Side-chain changes in a nanobody against a bacterial ACT domain-containing protein

The target, a bacterial ACT domain-containing protein: MDFTIQRQLSIAIENKPGRLAAIGRLMAGCGVNIKDICVVDNVEQGMIRLITSDPAACKAQLASEGHVALEADVIVLILKDRPGQLEAVGSALNQAGINIDYAYGSEDAREEELRLIIKVSNLKKAAEVLSSLEA

The starting binder, a nanobody of 120 residues: QVQLQESGGGLVQPGGSLRLSCAASGFTFSDQHMYWVRQAPEKGLEWVSTILDDGDSKYYKDSVKGRFTVSRDNAKNTLYLQMNSLKPEDAAQYYCAANFDYQYYDSYYRGQGTQVTVSS

Predicted starting complex, target first:
Amino acid sequence: MDFTIQRQLSIAIENKPGRLAAIGRLMAGCGVNIKDICVVDNVEQGMIRLITSDPAACKAQLASEGHVALEADVIVLILKDRPGQLEAVGSALNQAGINIDYAYGSEDAREEELRLIIKVSNLKKAAEVLSSLEA
Amino acid sequence: QVQLQESGGGLVQPGGSLRLSCAASGFTFSDQHMYWVRQAPEKGLEWVSTILDDGDSKYYKDSVKGRFTVSRDNAKNTLYLQMNSLKPEDAAQYYCAANFDYQYYDSYYRGQGTQVTVSS
């Protein structure tokens, strides 16, 4: 199965109007495009998870504006829009004893594909499992 | 300005070996995950191998495991692919890429590629 490993950035946010737009402007200003975004809100604090076109530049730009971004390596899968692909991925990882800490995704309707981002408990083992998995 | 330049391709017999190199400039090479991808005529891009910025975490498409070895020299800004036991199915244009992504074509860099031809 085809996958990539992307460097995700996570930034703590206050739950205020305009914060997401401000981060978007910072990234556009340094030529960084957002590929994937996930906003997580835990009652009293929030977090933005970002996959960008240049995570190193993005982290440096965020730091210059006073935002500390935490890095994590995540797996990005491209799944065809057909039955059973998500179940196959989940079953393969489960059989190898690998937890999915979280997942988020988006659909590309033009290609009939699901872009799935997953954070796993054991990246090296998960990548080995997925590289052998039939698409 | 980012530049990636592949070299080391050529014509080999089945079972032969080649070593590909990719010279990188214009970015902090040691901060980037690096990729080898390939494209056969009239086919899409195929992921071949990944090496993380640590130089030790290496991943391969199942069809090349045990035959191909990816490595990097962060001091020389160079990515390598050692290809052994080459098969006709391995013939393709090989590209190195920084931050490769299947869907976001403008979000990563790749070179012009180097041709690998395997003839019986």

The site includes the target's N-terminal stretch from Asp2 to Arg7, the charged strand residues Lys35, Asp73 and Arg115, the segment from Ser53 to Ala57, and a helical surface from Leu123 to Ser132. The nanobody meets it with its three binding loops, CDR1 to CDR3, and part of its framework. Numbering is sequential along each chain and follows no antibody scheme. All structures and outcomes here come from prediction rather than measurement. Each variant is made from, and compared with, the best design so far, called the parent.

The first variant changes Tyr104 to Trp in CDR3. The tyrosine lies against the target's Lys35 and Arg115 and hydrogen-bonds to the Lys35 backbone. The predicted verdict is neutral for binding, so the parent stays. Tryptophan keeps only the packing against Lys35, which suggests that the hydrogen bond is dispensable.

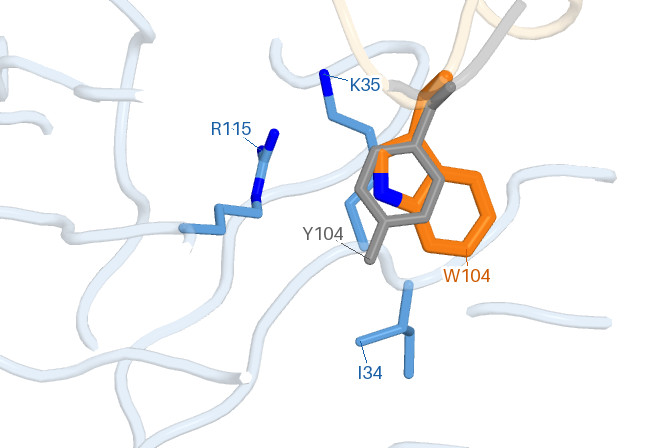
Tyr104 to Trp beside target Lys35 and Arg115, with the old side chain gray, the new one orange and target residues blue. Here and below, any dashes link polar atoms that lie close in one sampled model; a bond that most other predictions lack is treated as absent in the text.

Also in CDR3, Asp101 to Lys replaces a residue that forms salt bridges with the target's Lys35 and Arg115. With this change, the modelled complex seems far more loosely bound. No reliable binding arrangement emerges, but a positive charge facing two positive partners is a likely cause.

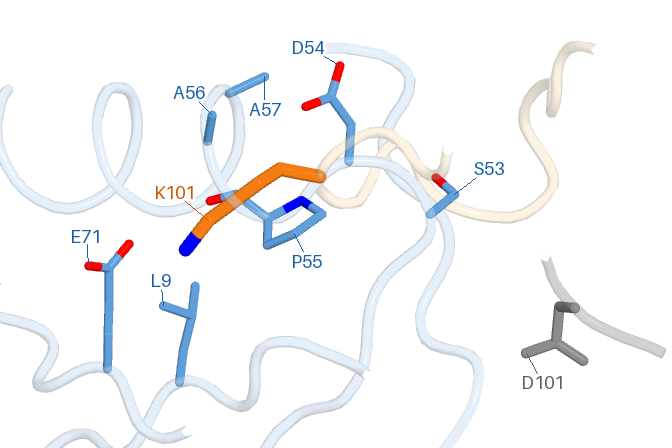
Asp101 to Lys, laid onto the parent's pose, with target Leu9, Ser53 to Ala57 and Glu71.

In CDR1, Asp31 to Glu lengthens a side chain that only grazes the target's Arg7. As a result, predicted affinity is neither gained nor lost, and Asp31 stays. Glutamate brushes target Arg7 and Ala56, apparently too lightly to matter.

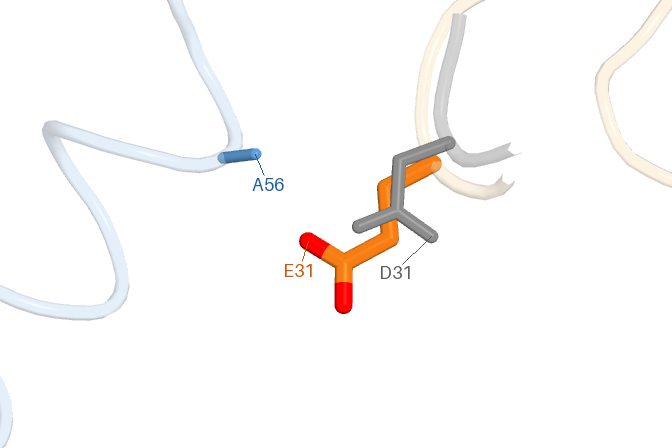
Asp31 to Glu near target Ala56.

Gln103 to Lys alters a CDR3 residue that rests on the target's Ile78 and Arg115 and hydrogen-bonds to the latter. Compared with the parent, it produces equivalent predicted binding and is not kept. Lysine gives up those contacts for a salt bridge with target Asp108, plausibly an even trade.

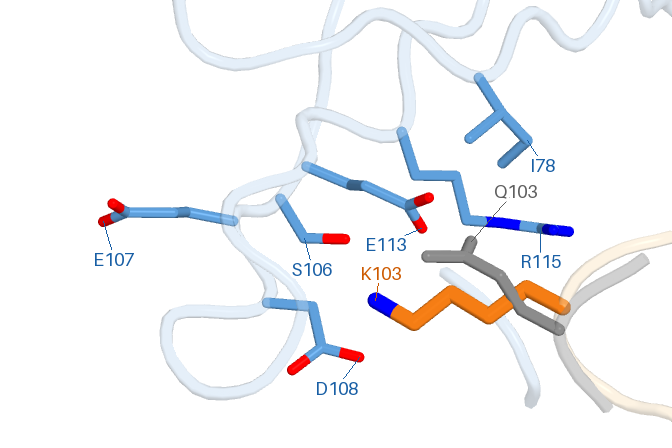
Gln103 to Lys among target Ile78, Asp108, Glu113 and Arg115.

The next variant combines Phe100 to Glu with Asp101 to Asn. The phenylalanine covers target Thr4 and hydrogen-bonds through its backbone to target Gln6, while the aspartate pairs with target Lys35 and Arg115. This variant shows greatly reduced predicted binding, and its placement is uncertain. Losing either the ring or the salt bridges could be responsible, and the two effects cannot be separated here.

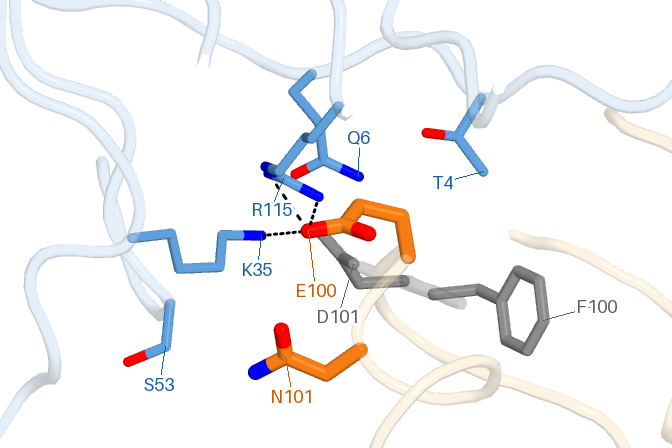
Phe100 to Glu and Asp101 to Asn, with target Thr4, Gln6, Lys35 and Arg115.

Gln32 to Tyr changes a CDR1 residue that scarcely reaches the target's Asp54. The variant is predicted to bind better and becomes the parent. Tyrosine hydrogen-bonds to target Asp54 and lies against both it and Ala56. The binder's Tyr109 also gains a hydrogen bond to that aspartate, although its Asn99 loses one to target Ser53. The larger, more rigid side chain probably turns a glancing contact into a useful one.

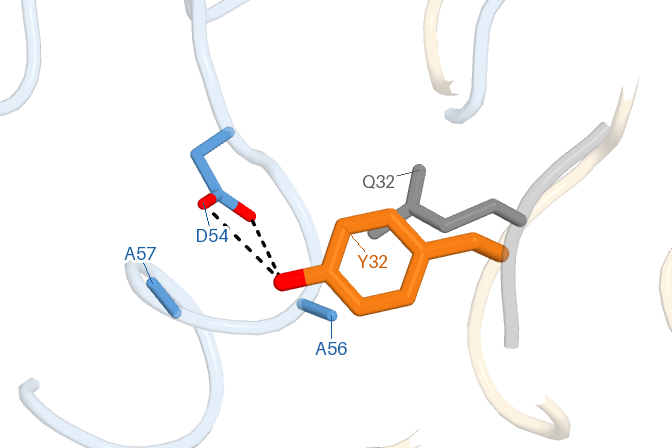
Gln32 to Tyr beside target Asp54, Ala56 and Ala57.

In CDR2, Leu52 to Trp enlarges a residue that sits against the target's Ile5. The computed verdict is strongly destabilizing for binding. Tryptophan reaches target Leu123 and Lys124 as well as Ile5, and some new contacts form elsewhere, but the binder's Tyr32, Trp47 and Tyr59 lose their packing against target Asp54, Phe3 and Ile5, respectively. The bulky ring may shift the whole interface, so a residue can gain contacts while the design suffers.

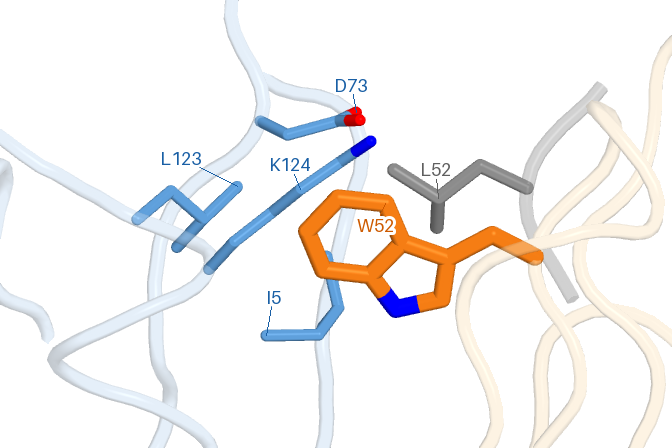
Leu52 to Trp among target Ile5, Asp73, Leu123 and Lys124.

Tyr108 to Arg changes a CDR3 residue with no consistent target contact. With it, the modelled complex seems more tightly bound, and this variant becomes the parent. Arginine only skims target Gly31. The binder's Tyr59 now reaches target Leu123 and its Asn99 regains the bond to the target's Ser53 backbone, while its Gln103 and Tyr104 lose hydrogen bonds and its Ser107 loses packing. These mixed shifts do not clearly explain the gain.

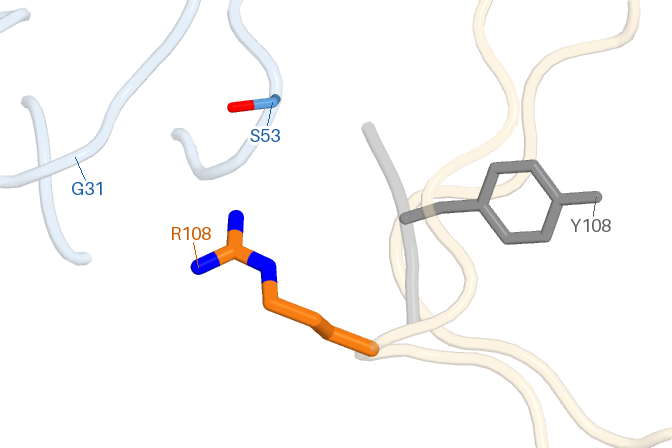
Tyr108 to Arg near target Gly31 and Ser53, with the old binder laid onto the new pose.

His33 to Trp replaces a CDR1 residue that touches and hydrogen-bonds to the target's Asp73. As a result, much predicted affinity is lost, and the binder cannot be placed with confidence. The larger ring probably cannot fit where histidine makes its polar contact.

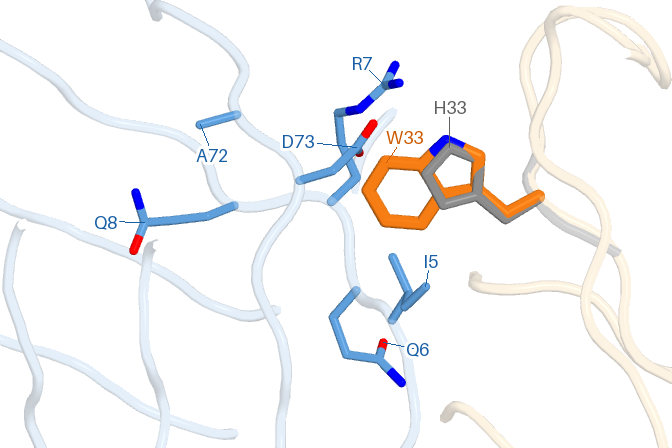
His33 to Trp, laid onto the parent's pose, near target Ile5, Arg7 and Asp73.

Tyr102 to Glu alters a CDR3 residue that lies on the target's Asp2 and Thr4 and hydrogen-bonds to Asp2. Predicted binding is equivalent to the parent's, and Tyr102 stays. Glutamate sits close to the like charge of Asp2, which would normally be unfavorable. A new hydrogen bond from binder Asn99 to target Lys35 may compensate.

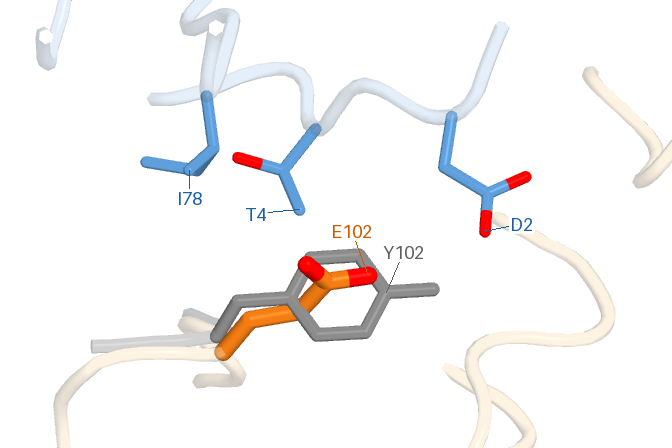
Tyr102 to Glu beside target Asp2, Thr4 and Ile78.

Tyr102 to Gly removes that same side chain from target Asp2 and Thr4 altogether. This variant shows reduced predicted binding. Glycine hardly reaches Thr4, and the binder's Gln103 and Tyr104 lose packing at the target's Lys35 and Arg115 patch. Glycine allows the backbone more freedom, so it may loosen the neighboring stretch of CDR3.

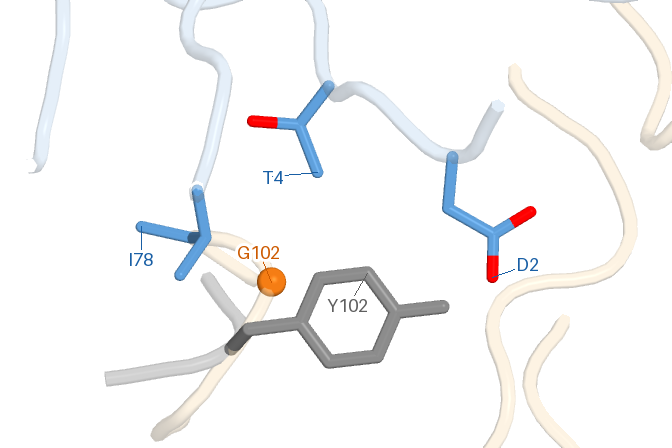
Tyr102 to Gly beside target Asp2, Thr4 and Ile78.

Asp101 to Ser puts a small, neutral side chain in place of the acid that bridges target Lys35 and Arg115. The variant is expected to bind worse. Serine still touches Lys35 and hydrogen-bonds to Arg115, but the salt bridges are gone. Every replacement tried here removes the negative charge and fares worse, suggesting that the charge itself matters.

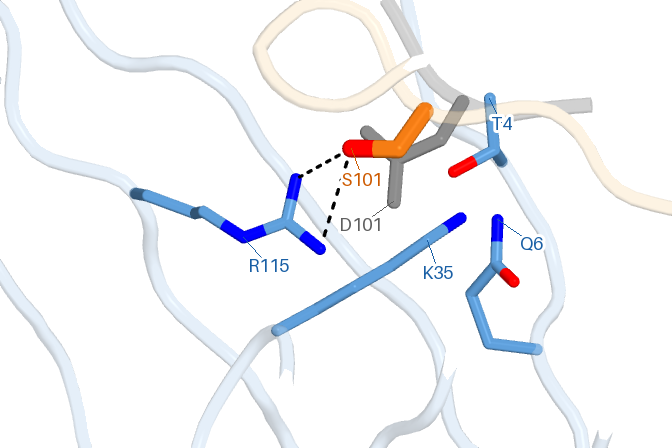
Asp101 to Ser among target Thr4, Gln6, Lys35 and Arg115.

Leu52 to His changes a residue that, in the current parent, only lightly contacts target Ile5, Asp73 and Leu123. The prediction is strongly destabilizing for binding, with no dependable structure for the complex. Taken with the tryptophan result, this suggests that rings fit poorly in a mostly nonpolar space that accommodates leucine.

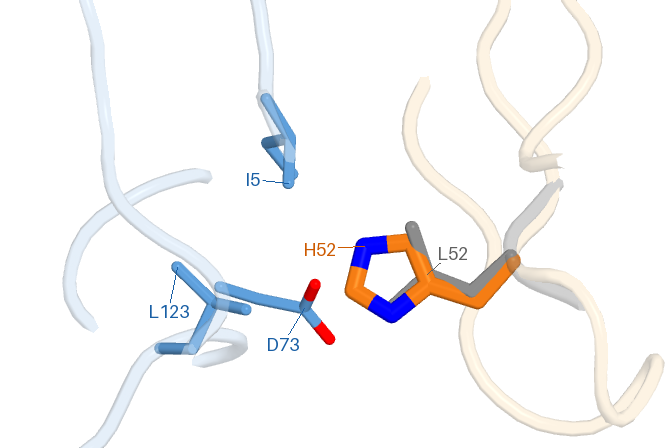
Leu52 to His, laid onto the parent's pose, near target Ile5, Asp73 and Leu123.

Tyr104 to Gln and Tyr105 to Asp come together in CDR3. Tyr104 rests on target Lys35 and Arg115, whereas Tyr105 has no lasting target contact. With both changes, the modelled complex seems more tightly bound, and the pair is carried forward. Gln104 keeps only the Lys35 contact and Asp105 makes no steady one, so the contacts do not explain the gain. Added negative charge might suit this basic patch from a distance, but neither change can be credited alone.

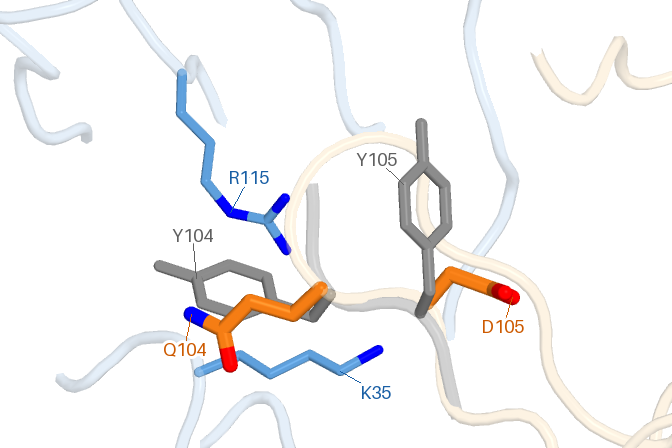
Tyr104 to Gln and Tyr105 to Asp, with target Lys35 and Arg115.

Another variant pairs Tyr59 to Phe in CDR2 with Tyr109 to Asn in CDR3. Tyr59 lies against target Ile5, Leu123, Lys124 and Ala127, and Tyr109 touches and hydrogen-bonds to target Asp54. As a result of the pair, predicted affinity is lost. Phenylalanine keeps the packing except at Lys124, while asparagine leaves Asp54 and merely grazes target Ser53. Either loss could account for the decline.

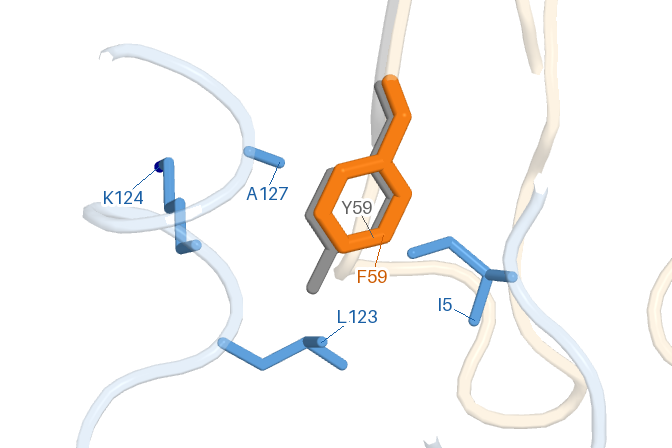
Tyr59 to Phe among target Ile5, Leu123, Lys124 and Ala127.

Tyr102 to Trp enlarges the ring resting on target Asp2 and Thr4. Compared with the parent, it produces looser predicted binding. Tryptophan keeps both contacts and adds target Phe3 and Ile78, so the contacts alone give no explanation. Since glutamate is tolerated here and glycine is not, the position may need a side chain but have a limit on bulk.

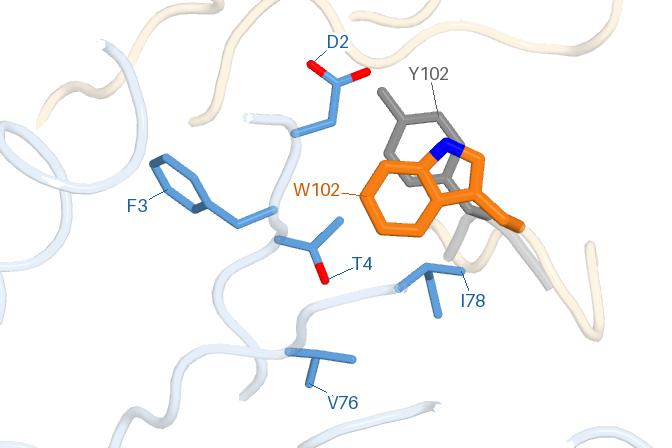
Tyr102 to Trp among target Asp2, Phe3, Thr4 and Ile78.

The best design overall carries Gln32 to Tyr, Tyr104 to Gln, Tyr105 to Asp and Tyr108 to Arg. It is predicted to bind far better than the starting nanobody, and its interface is modelled with confidence.

Its sequence is: QVQLQESGGGLVQPGGSLRLSCAASGFTFSDYHMYWVRQAPEKGLEWVSTILDDGDSKYYKDSVKGRFTVSRDNAKNTLYLQMNSLKPEDAAQYYCAANFDYQQDDSRYRGQGTQVTVSS

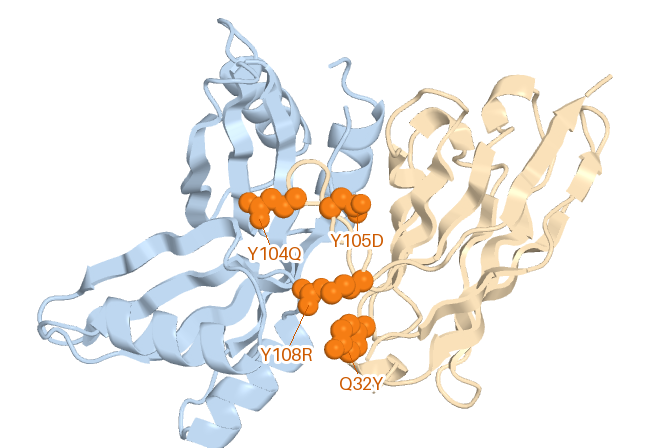
The final complex, with the target pale blue, the binder pale orange and the side chains that differ from the start as orange spheres.

Against this target, the predictions favor a binder with aspartate at 101 facing target Lys35 and Arg115, histidine at 33 bonding to target Asp73, and leucine at 52 near target Ile5. They also favor tyrosine at 32, which joins the binder's Tyr109 in holding target Asp54. The binder's Phe100 and Tyr59 provide aromatic packing against the target's first strand and, for Tyr59, its helical surface. These two and Tyr109 look worth keeping, though each is changed only as part of a pair. Arginine at 108 and the combination of Gln104 and Asp105 are also favored in the binder, for less evident reasons.

Binder positions 31 and 103 tolerate the replacements tried, and position 102 accepts tyrosine or glutamate. The predictions argue against removing or reversing the charge at 101, placing tryptophan or histidine at 52, placing tryptophan at 33, and using either glycine or tryptophan at 102.